# Editing a minibinder against a DUF1844 protein

The surface this binder covers is mostly helical, a mix of acidic and nonpolar side chains bordered by loops. It belongs to a DUF1844 domain-containing protein from Armatimonadota, and the 85-residue minibinder lies against it with two helices and their connecting loop.

Target sequence: MSENETPQPVDFNAFLVEMIDMAAAIAWSKLGLQPDIRSGKIEPDLSQAKLAIDTIAQLSSLIEPQLDDEAKRQMGNLVGNLRINFVSKMQEATNKSEDTQS

Starting binder: SREERRLREFRREQLLNRLRLVLRVFRGNGDVSEMVVLFFLKEYAFLVDDPDKKAAVERMTRRVEAGEADGIDALEWLLEQAEAL

Co-folded model of the target and the binder:
Amino acid sequence: MSENETPQPVDFNAFLVEMIDMAAAIAWSKLGLQPDIRSGKIEPDLSQAKLAIDTIAQLSSLIEPQLDDEAKRQMGNLVGNLRINFVSKMQEATNKSEDTQS
Amino acid sequence: SREERRLREFRREQLLNRLRLVLRVFRGNGDVSEMVVLFFLKEYAFLVDDPDKKAAVERMTRRVEAGEADGIDALEWLLEQAEAL
């Protein structure tokens, strides 16, 4: 009788790490800091960037207790870096808007 | 230009940080989804200009899409490529 490998159930914490990572890729693109995964073009959209970053921050806080200390640190760095760059891109967008209104 | 080099290095650092996190979570515990692997491969392809490096990532992408490369192995390979940049 052959021995079969039994598939393991989906680990929801690991699933959320995948969701956070793909959302981060999209957030970087919406910040205008890398090409969009689908279009290959840089097309900033700061409303979408904010939605993505807020979502990532909330999901990461929910799974953080399940992560080891190094993974917690890496996740916190991701959220922090996204937030810093969002503020920078918001300020840049404000400055350009004022330039065109004059 | 200096600003272009800064952006390229910034993108490389963000890719590496995310790769290390995903690999840390998944190395001992199962399958990483194909979509995550393909996202990383596509991001790396955008990062490199070298035709040989582009061709290498396209080959790995085709292997992953065909089910011929293990997802964790593909990410470990990609980590080596990105660290060598």

All structures and effects on binding here are computed, not measured. Each round edits one binder residue in the incumbent, the best design so far.

## Round 1: phenylalanine in place of Val36

Q: Val36, on the binder's second helix, touches target Glu18 and Met22. Would swapping in phenylalanine improve predicted binding?

A: No, it is a lateral change. The ring keeps both partners and adds target Asp21, while small contacts elsewhere come and go. There seems to be room for bulk but little reward. Valine stays.

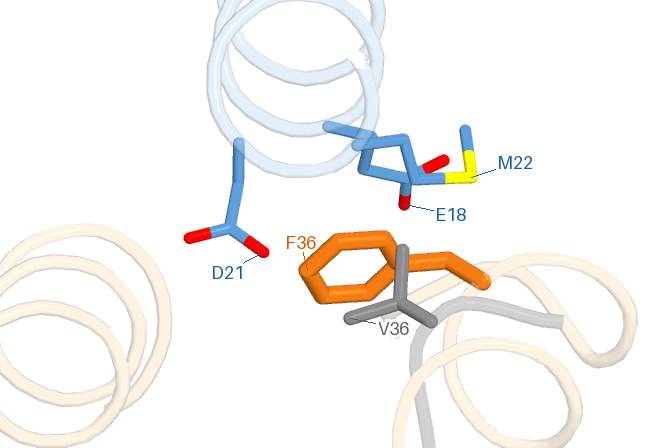
Phenylalanine (orange) in place of Val36 (gray), with target Glu18, Asp21 and Met22 (blue). Each close-up shows one of several predicted models, with close polar atoms joined by dashes; only those that persist from model to model count as bonds in the text.

## Round 2: lysine in place of Arg18

Q: Arg18, on the first helix, forms a salt bridge with target Asp21 and rests against Ala25 and Leu78. Is it correct that lysine outperforms it?

A: No, predicted binding is far worse, and the binder cannot be placed reliably. Lysine keeps the positive charge, so the site probably needs arginine's reach or its flat, hydrogen-bonding guanidinium group. Arginine stays.

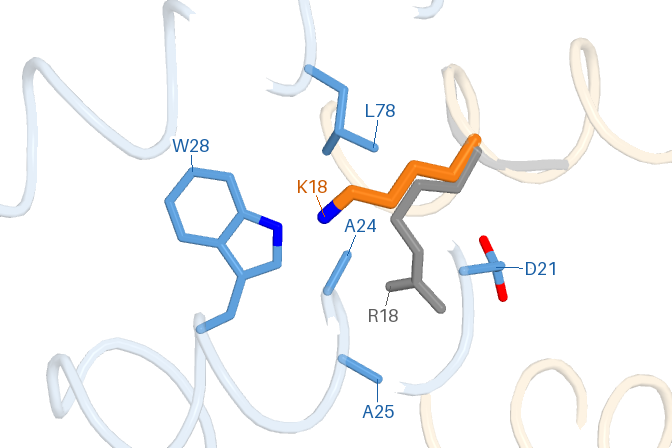
Lysine in place of Arg18, overlaid on the earlier pose near target Asp21, Ala25 and Leu78.

## Round 3: glutamate in place of Arg18

Q: Does glutamate at this position, opposite target Asp21, leave binding intact?

A: No, it severely impairs predicted binding, and no dependable arrangement emerges. Two negative charges would likely repel, though lysine's result suggests that losing arginine is damaging enough. The edit is dropped.

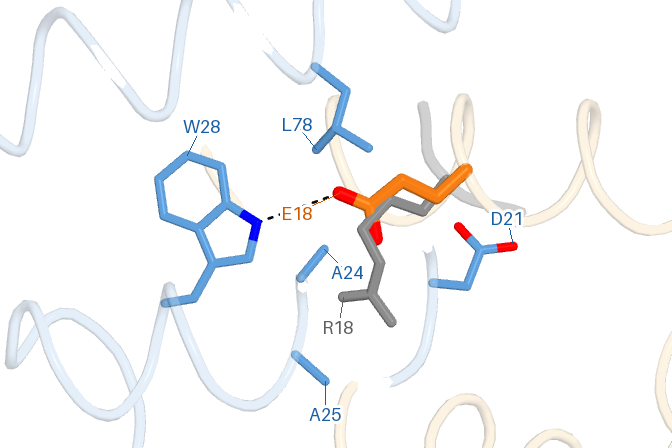
Glutamate in place of Arg18, with target Asp21, Ala25 and Leu78.

## Round 4: glutamine in place of Arg11

Q: Arg11, on the first helix, leans on Gln34 in a target loop. Briefly, what does glutamine do to binding?

A: It improves the prediction. Gln11 still touches Gln34 and hydrogen-bonds to the backbone of target Leu33. Binder Lys42 also gains a hydrogen bond to the backbone of target Ile37, and binder Phe26 reaches target Val17. A neutral side chain may suit a spot where arginine has no acidic partner. This design becomes the incumbent.

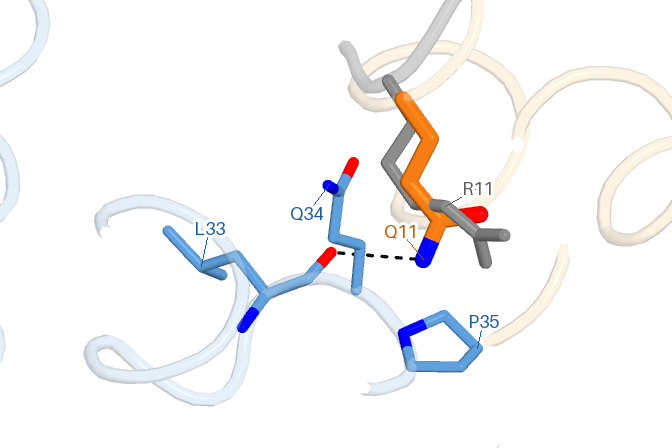
Glutamine in place of Arg11, with target Leu33, Gln34 and Pro35.

## Round 5: valine in place of Arg18

Q: In the incumbent, Arg18 pairs with target Asp21 and lies against Ala25. Would you say valine hurts or helps?

A: It hurts greatly in the prediction, leaving the binder's position uncertain. Short and uncharged, valine cannot make the salt bridge. Together, the replacements suggest that arginine itself anchors the interface, and it stays.

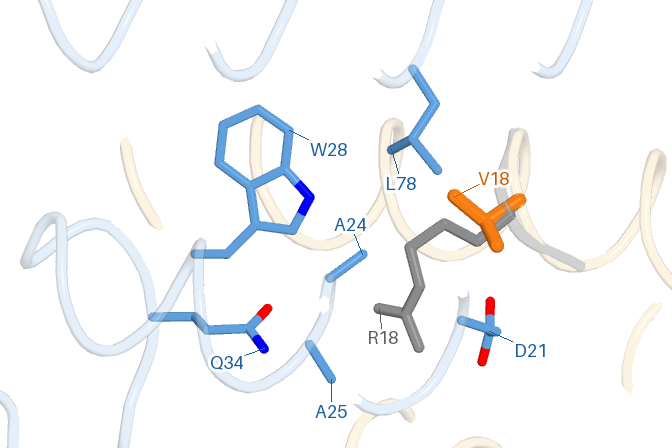
Valine in place of Arg18, overlaid on the earlier pose near target Asp21, Ala25 and Trp28.

## Round 6: tryptophan in place of Phe10

Q: Phe10, on the first helix, sits against target Trp28 and Leu33. Would trading it for tryptophan improve on the incumbent?

A: No, it is a large predicted setback. Trp10 keeps both partners and reaches target Asn85, while binder Phe26 loses target Val17. The larger ring may shift the helix, but the contacts hardly explain so big a drop. Phenylalanine stays.

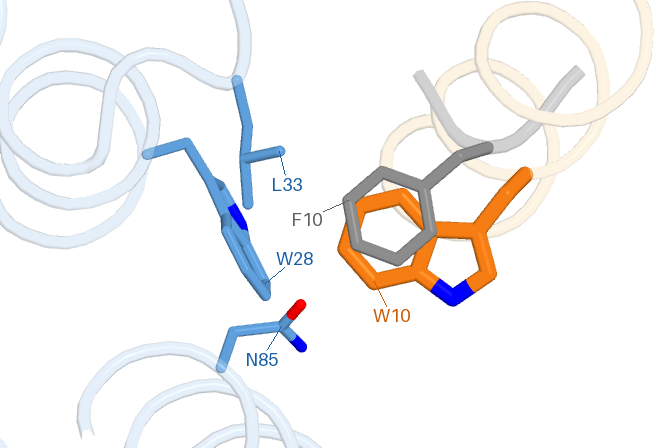
Tryptophan in place of Phe10, with target Trp28, Leu33 and Asn85.

## Round 7: valine in place of Leu21

Q: Leu21, on the first helix, nestles among target Ala71, Gln74 and Met75. Is it fair to say valine outperforms it?

A: No, it is predicted to underperform. Val21 no longer reaches Met75, and surrounding contacts rearrange, costing binder Gln11 its hydrogen bond. Leucine's extra length probably fills this patch better, so it is kept.

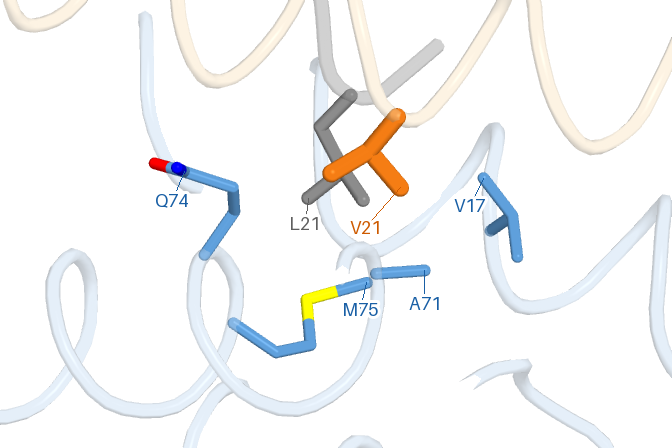
Valine in place of Leu21, with target Ala71, Gln74 and Met75.

## Round 8: tyrosine in place of Val32

Q: Val32, in the binder's connecting loop, only grazes target Glu18. Does tyrosine leave binding intact?

A: No, predicted binding falls sharply. Tyrosine also just brushes Glu18, and distant binder Leu7 loses target Leu33. These contacts do not explain the fall, although the ring might disturb the loop's shape. Valine remains.

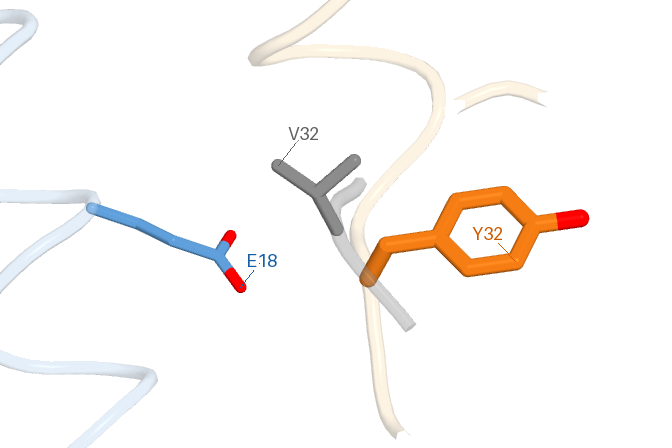
Tyrosine in place of Val32, with target Glu18.

## Round 9: tyrosine in place of Phe39

Q: Phe39, on the second helix, covers target Met22, Ala25 and Ile37. In short, how does tyrosine affect binding?

A: It has essentially no predicted effect. Tyr39 covers the same residues, though binder Glu43 loses a hydrogen bond to target Gln34. The added hydroxyl seems easy to accommodate. The incumbent stands.

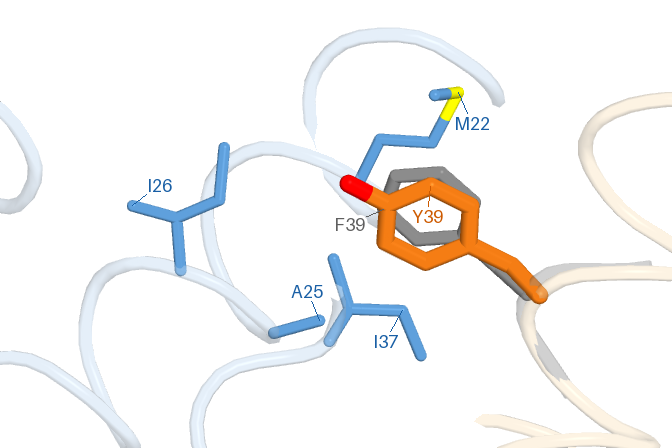
Tyrosine in place of Phe39, with target Met22, Ala25 and Ile37.

## Round 10: arginine in place of Asn29

Q: Asn29, at the end of the first helix, has no lasting contact with the target. Does arginine hurt or help?

A: It helps, according to the prediction. Arg29 reaches Asp11 in a target loop and forms a salt bridge. A long, positive side chain apparently engages an acid that asparagine leaves unused. The new incumbent carries Gln11 and Arg29.

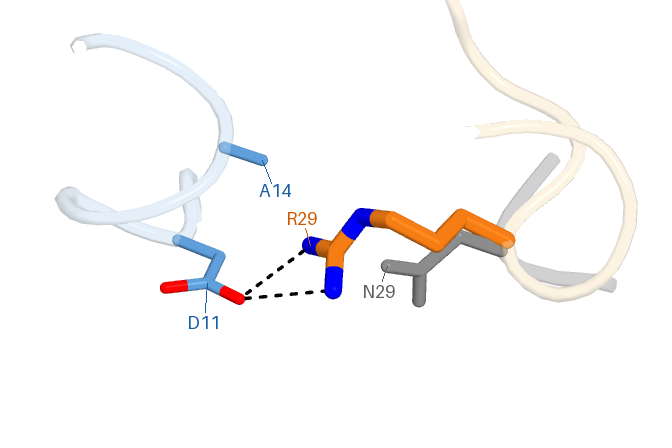
Arginine in place of Asn29, with target Asp11 and Ala14.

## Round 11: alanine in place of Phe40

Q: Phe40, on the second helix, lies against target Asp21. Would exchanging it for alanine improve the design?

A: No, it is a predicted setback. Ala40 makes no consistent target contact, and binder Ser33 loses a hydrogen bond to target Glu18, despite small gains elsewhere. The ring may support and shelter the salt bridge between binder Arg18 and target Asp21. Phenylalanine stays.

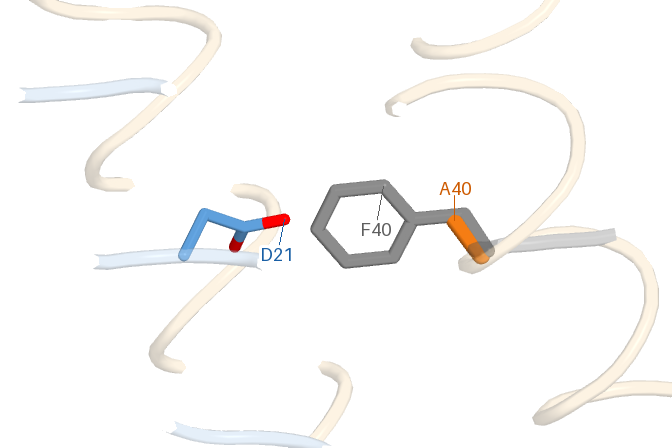
Alanine in place of Phe40, with target Asp21.

## Round 12: tryptophan in place of Val22

Q: Val22, on the first helix, also touches target Asp21. Is it correct that tryptophan outperforms it?

A: No, it is predicted to underperform by a wide margin. Trp22 adds target Val17, Ile20 and Met75 and hydrogen-bonds to Asp21. However, binder Arg18 loses its packing against Asp21, and binder Phe26 loses target Ala14. The bulky ring probably crowds more valuable interactions, so valine is kept.

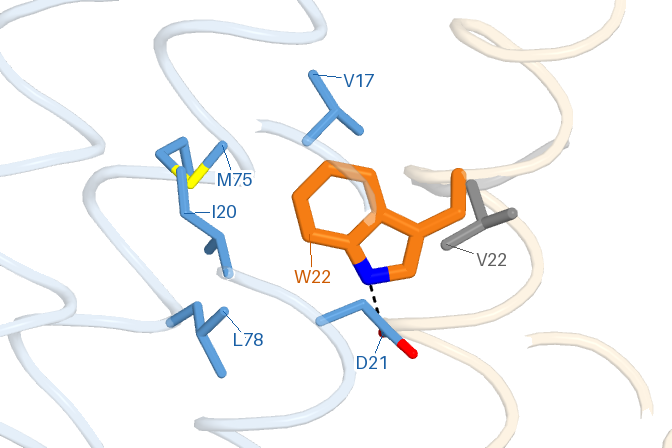
Tryptophan in place of Val22, with target Val17, Ile20, Asp21 and Met75.

## Round 13: lysine in place of Arg29

Q: Arg29 rests against target Asp11 and pairs with its charge. Does lysine leave binding intact?

A: Yes, predicted binding is essentially untouched. Lys29 keeps the salt bridge with less packing, while binder Leu21 loses a backbone hydrogen bond to target Gln74. Unlike position 18, this site seems content with either positive side chain. Arginine remains.

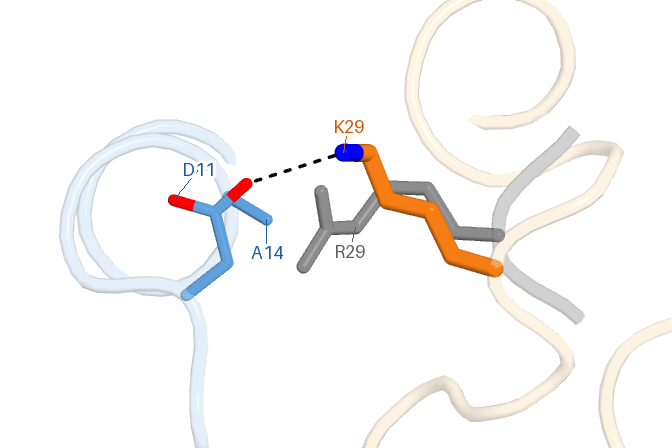
Lysine in place of Arg29, with target Asp11 and Ala14.

## Round 14: lysine in place of Phe39

Q: Phe39 still spans target Met22, Ala25 and Ile37. Briefly, what does lysine do to binding?

A: The prediction hardly changes. Lys39 keeps Met22 and Ile37, gives up Ala25 and forms a salt bridge with target Asp21. Binder Glu43, however, now sits near that same negative charge. Gains and losses may cancel, with lysine's carbon chain standing in for either ring. The incumbent stands.

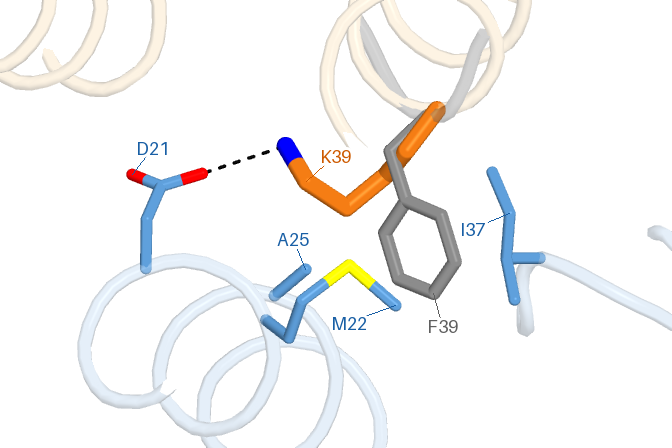
Lysine in place of Phe39, with target Asp21, Met22, Ala25 and Ile37.

## Round 15: glutamine in place of Phe40

Q: Phe40 presses its ring against target Asp21. Would you expect glutamine to hurt or help?

A: It hurts predicted binding badly. Gln40 hydrogen-bonds to Asp21 and several other contacts shift, but a polar bond apparently cannot replace the ring's nonpolar bulk. That fits alanine's result too, though the contacts leave the larger loss here unexplained. Phenylalanine stays.

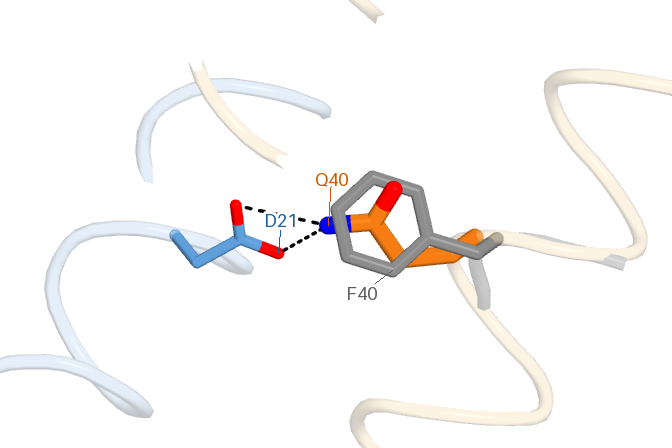
Glutamine in place of Phe40, with target Asp21.

## Round 16: tryptophan in place of Phe26

Q: Phe26, on the first helix, covers target Ala14, Val17 and Glu18. Would switching to tryptophan improve on the incumbent?

A: No, the prediction is a setback. Trp26 touches the same residues, so the contacts offer no explanation. Perhaps the larger ring fits less comfortably. The edit is dropped.

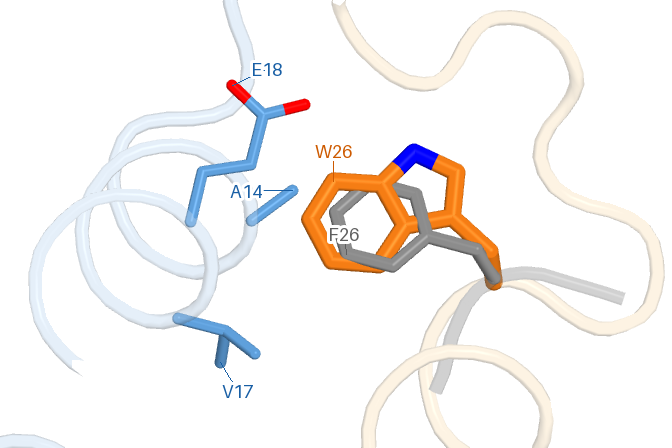
Tryptophan in place of Phe26, with target Ala14, Val17 and Glu18.

## Round 17: phenylalanine in place of Gln11

Q: Gln11 touches target Gln34 and hydrogen-bonds to the backbone of Leu33. Is it fair to say phenylalanine outperforms it?

A: No, predicted performance is on par. Phe11 gives up that bond and lies against target Gln34 and Pro35, while binder Leu21 loses its backbone bond to target Gln74. Glutamine's hydrogen bond thus looks replaceable, and its earlier gain may owe something to removing arginine. Glutamine stays.

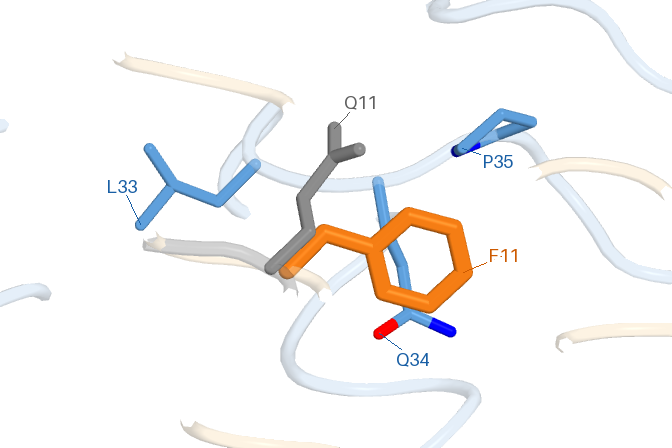
Phenylalanine in place of Gln11, with target Leu33, Gln34 and Pro35.

## What this target wants

The best design has glutamine in place of Arg11 and arginine in place of Asn29. It is predicted to bind far better than the start, with a confidently modelled interface.

Final binder: SREERRLREFQREQLLNRLRLVLRVFRGRGDVSEMVVLFFLKEYAFLVDDPDKKAAVERMTRRVEAGEADGIDALEWLLEQAEAL

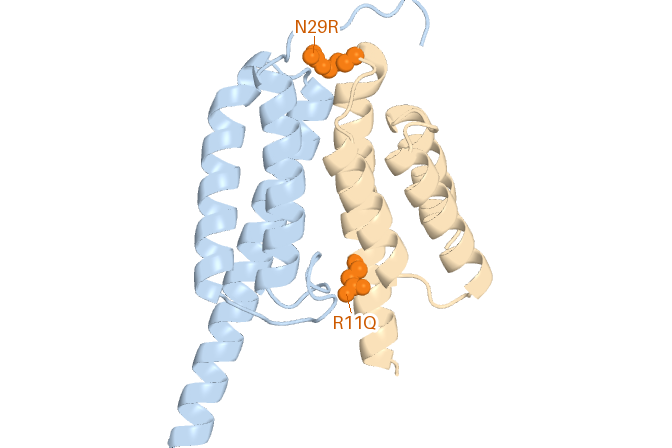
The final complex, with the target pale blue, the binder pale orange and the changed side chains as orange spheres.

The predictions favor an interface centered on target Asp21, with arginine at binder position 18, a phenylalanine ring at 40 and a small valine at 22. Around that center, they favor leucine at 21 to reach target Met75, phenylalanine at 10 against target Trp28 and Leu33, and phenylalanine at 26 over target Ala14, Val17 and Glu18.

Elsewhere the predictions allow more choice. Binder position 29 benefits from arginine or lysine facing target Asp11, and position 11 from uncharged glutamine or phenylalanine beside target Gln34. Position 36 accepts valine or phenylalanine, and 39 accepts phenylalanine, tyrosine or lysine.

The predictions discourage replacing binder Arg18, even with lysine, shortening Leu21, or removing the ring at 40. They also disfavor tryptophan at 10, 22 or 26 and tyrosine at 32. On this surface, touching more of the target does not by itself improve predicted binding.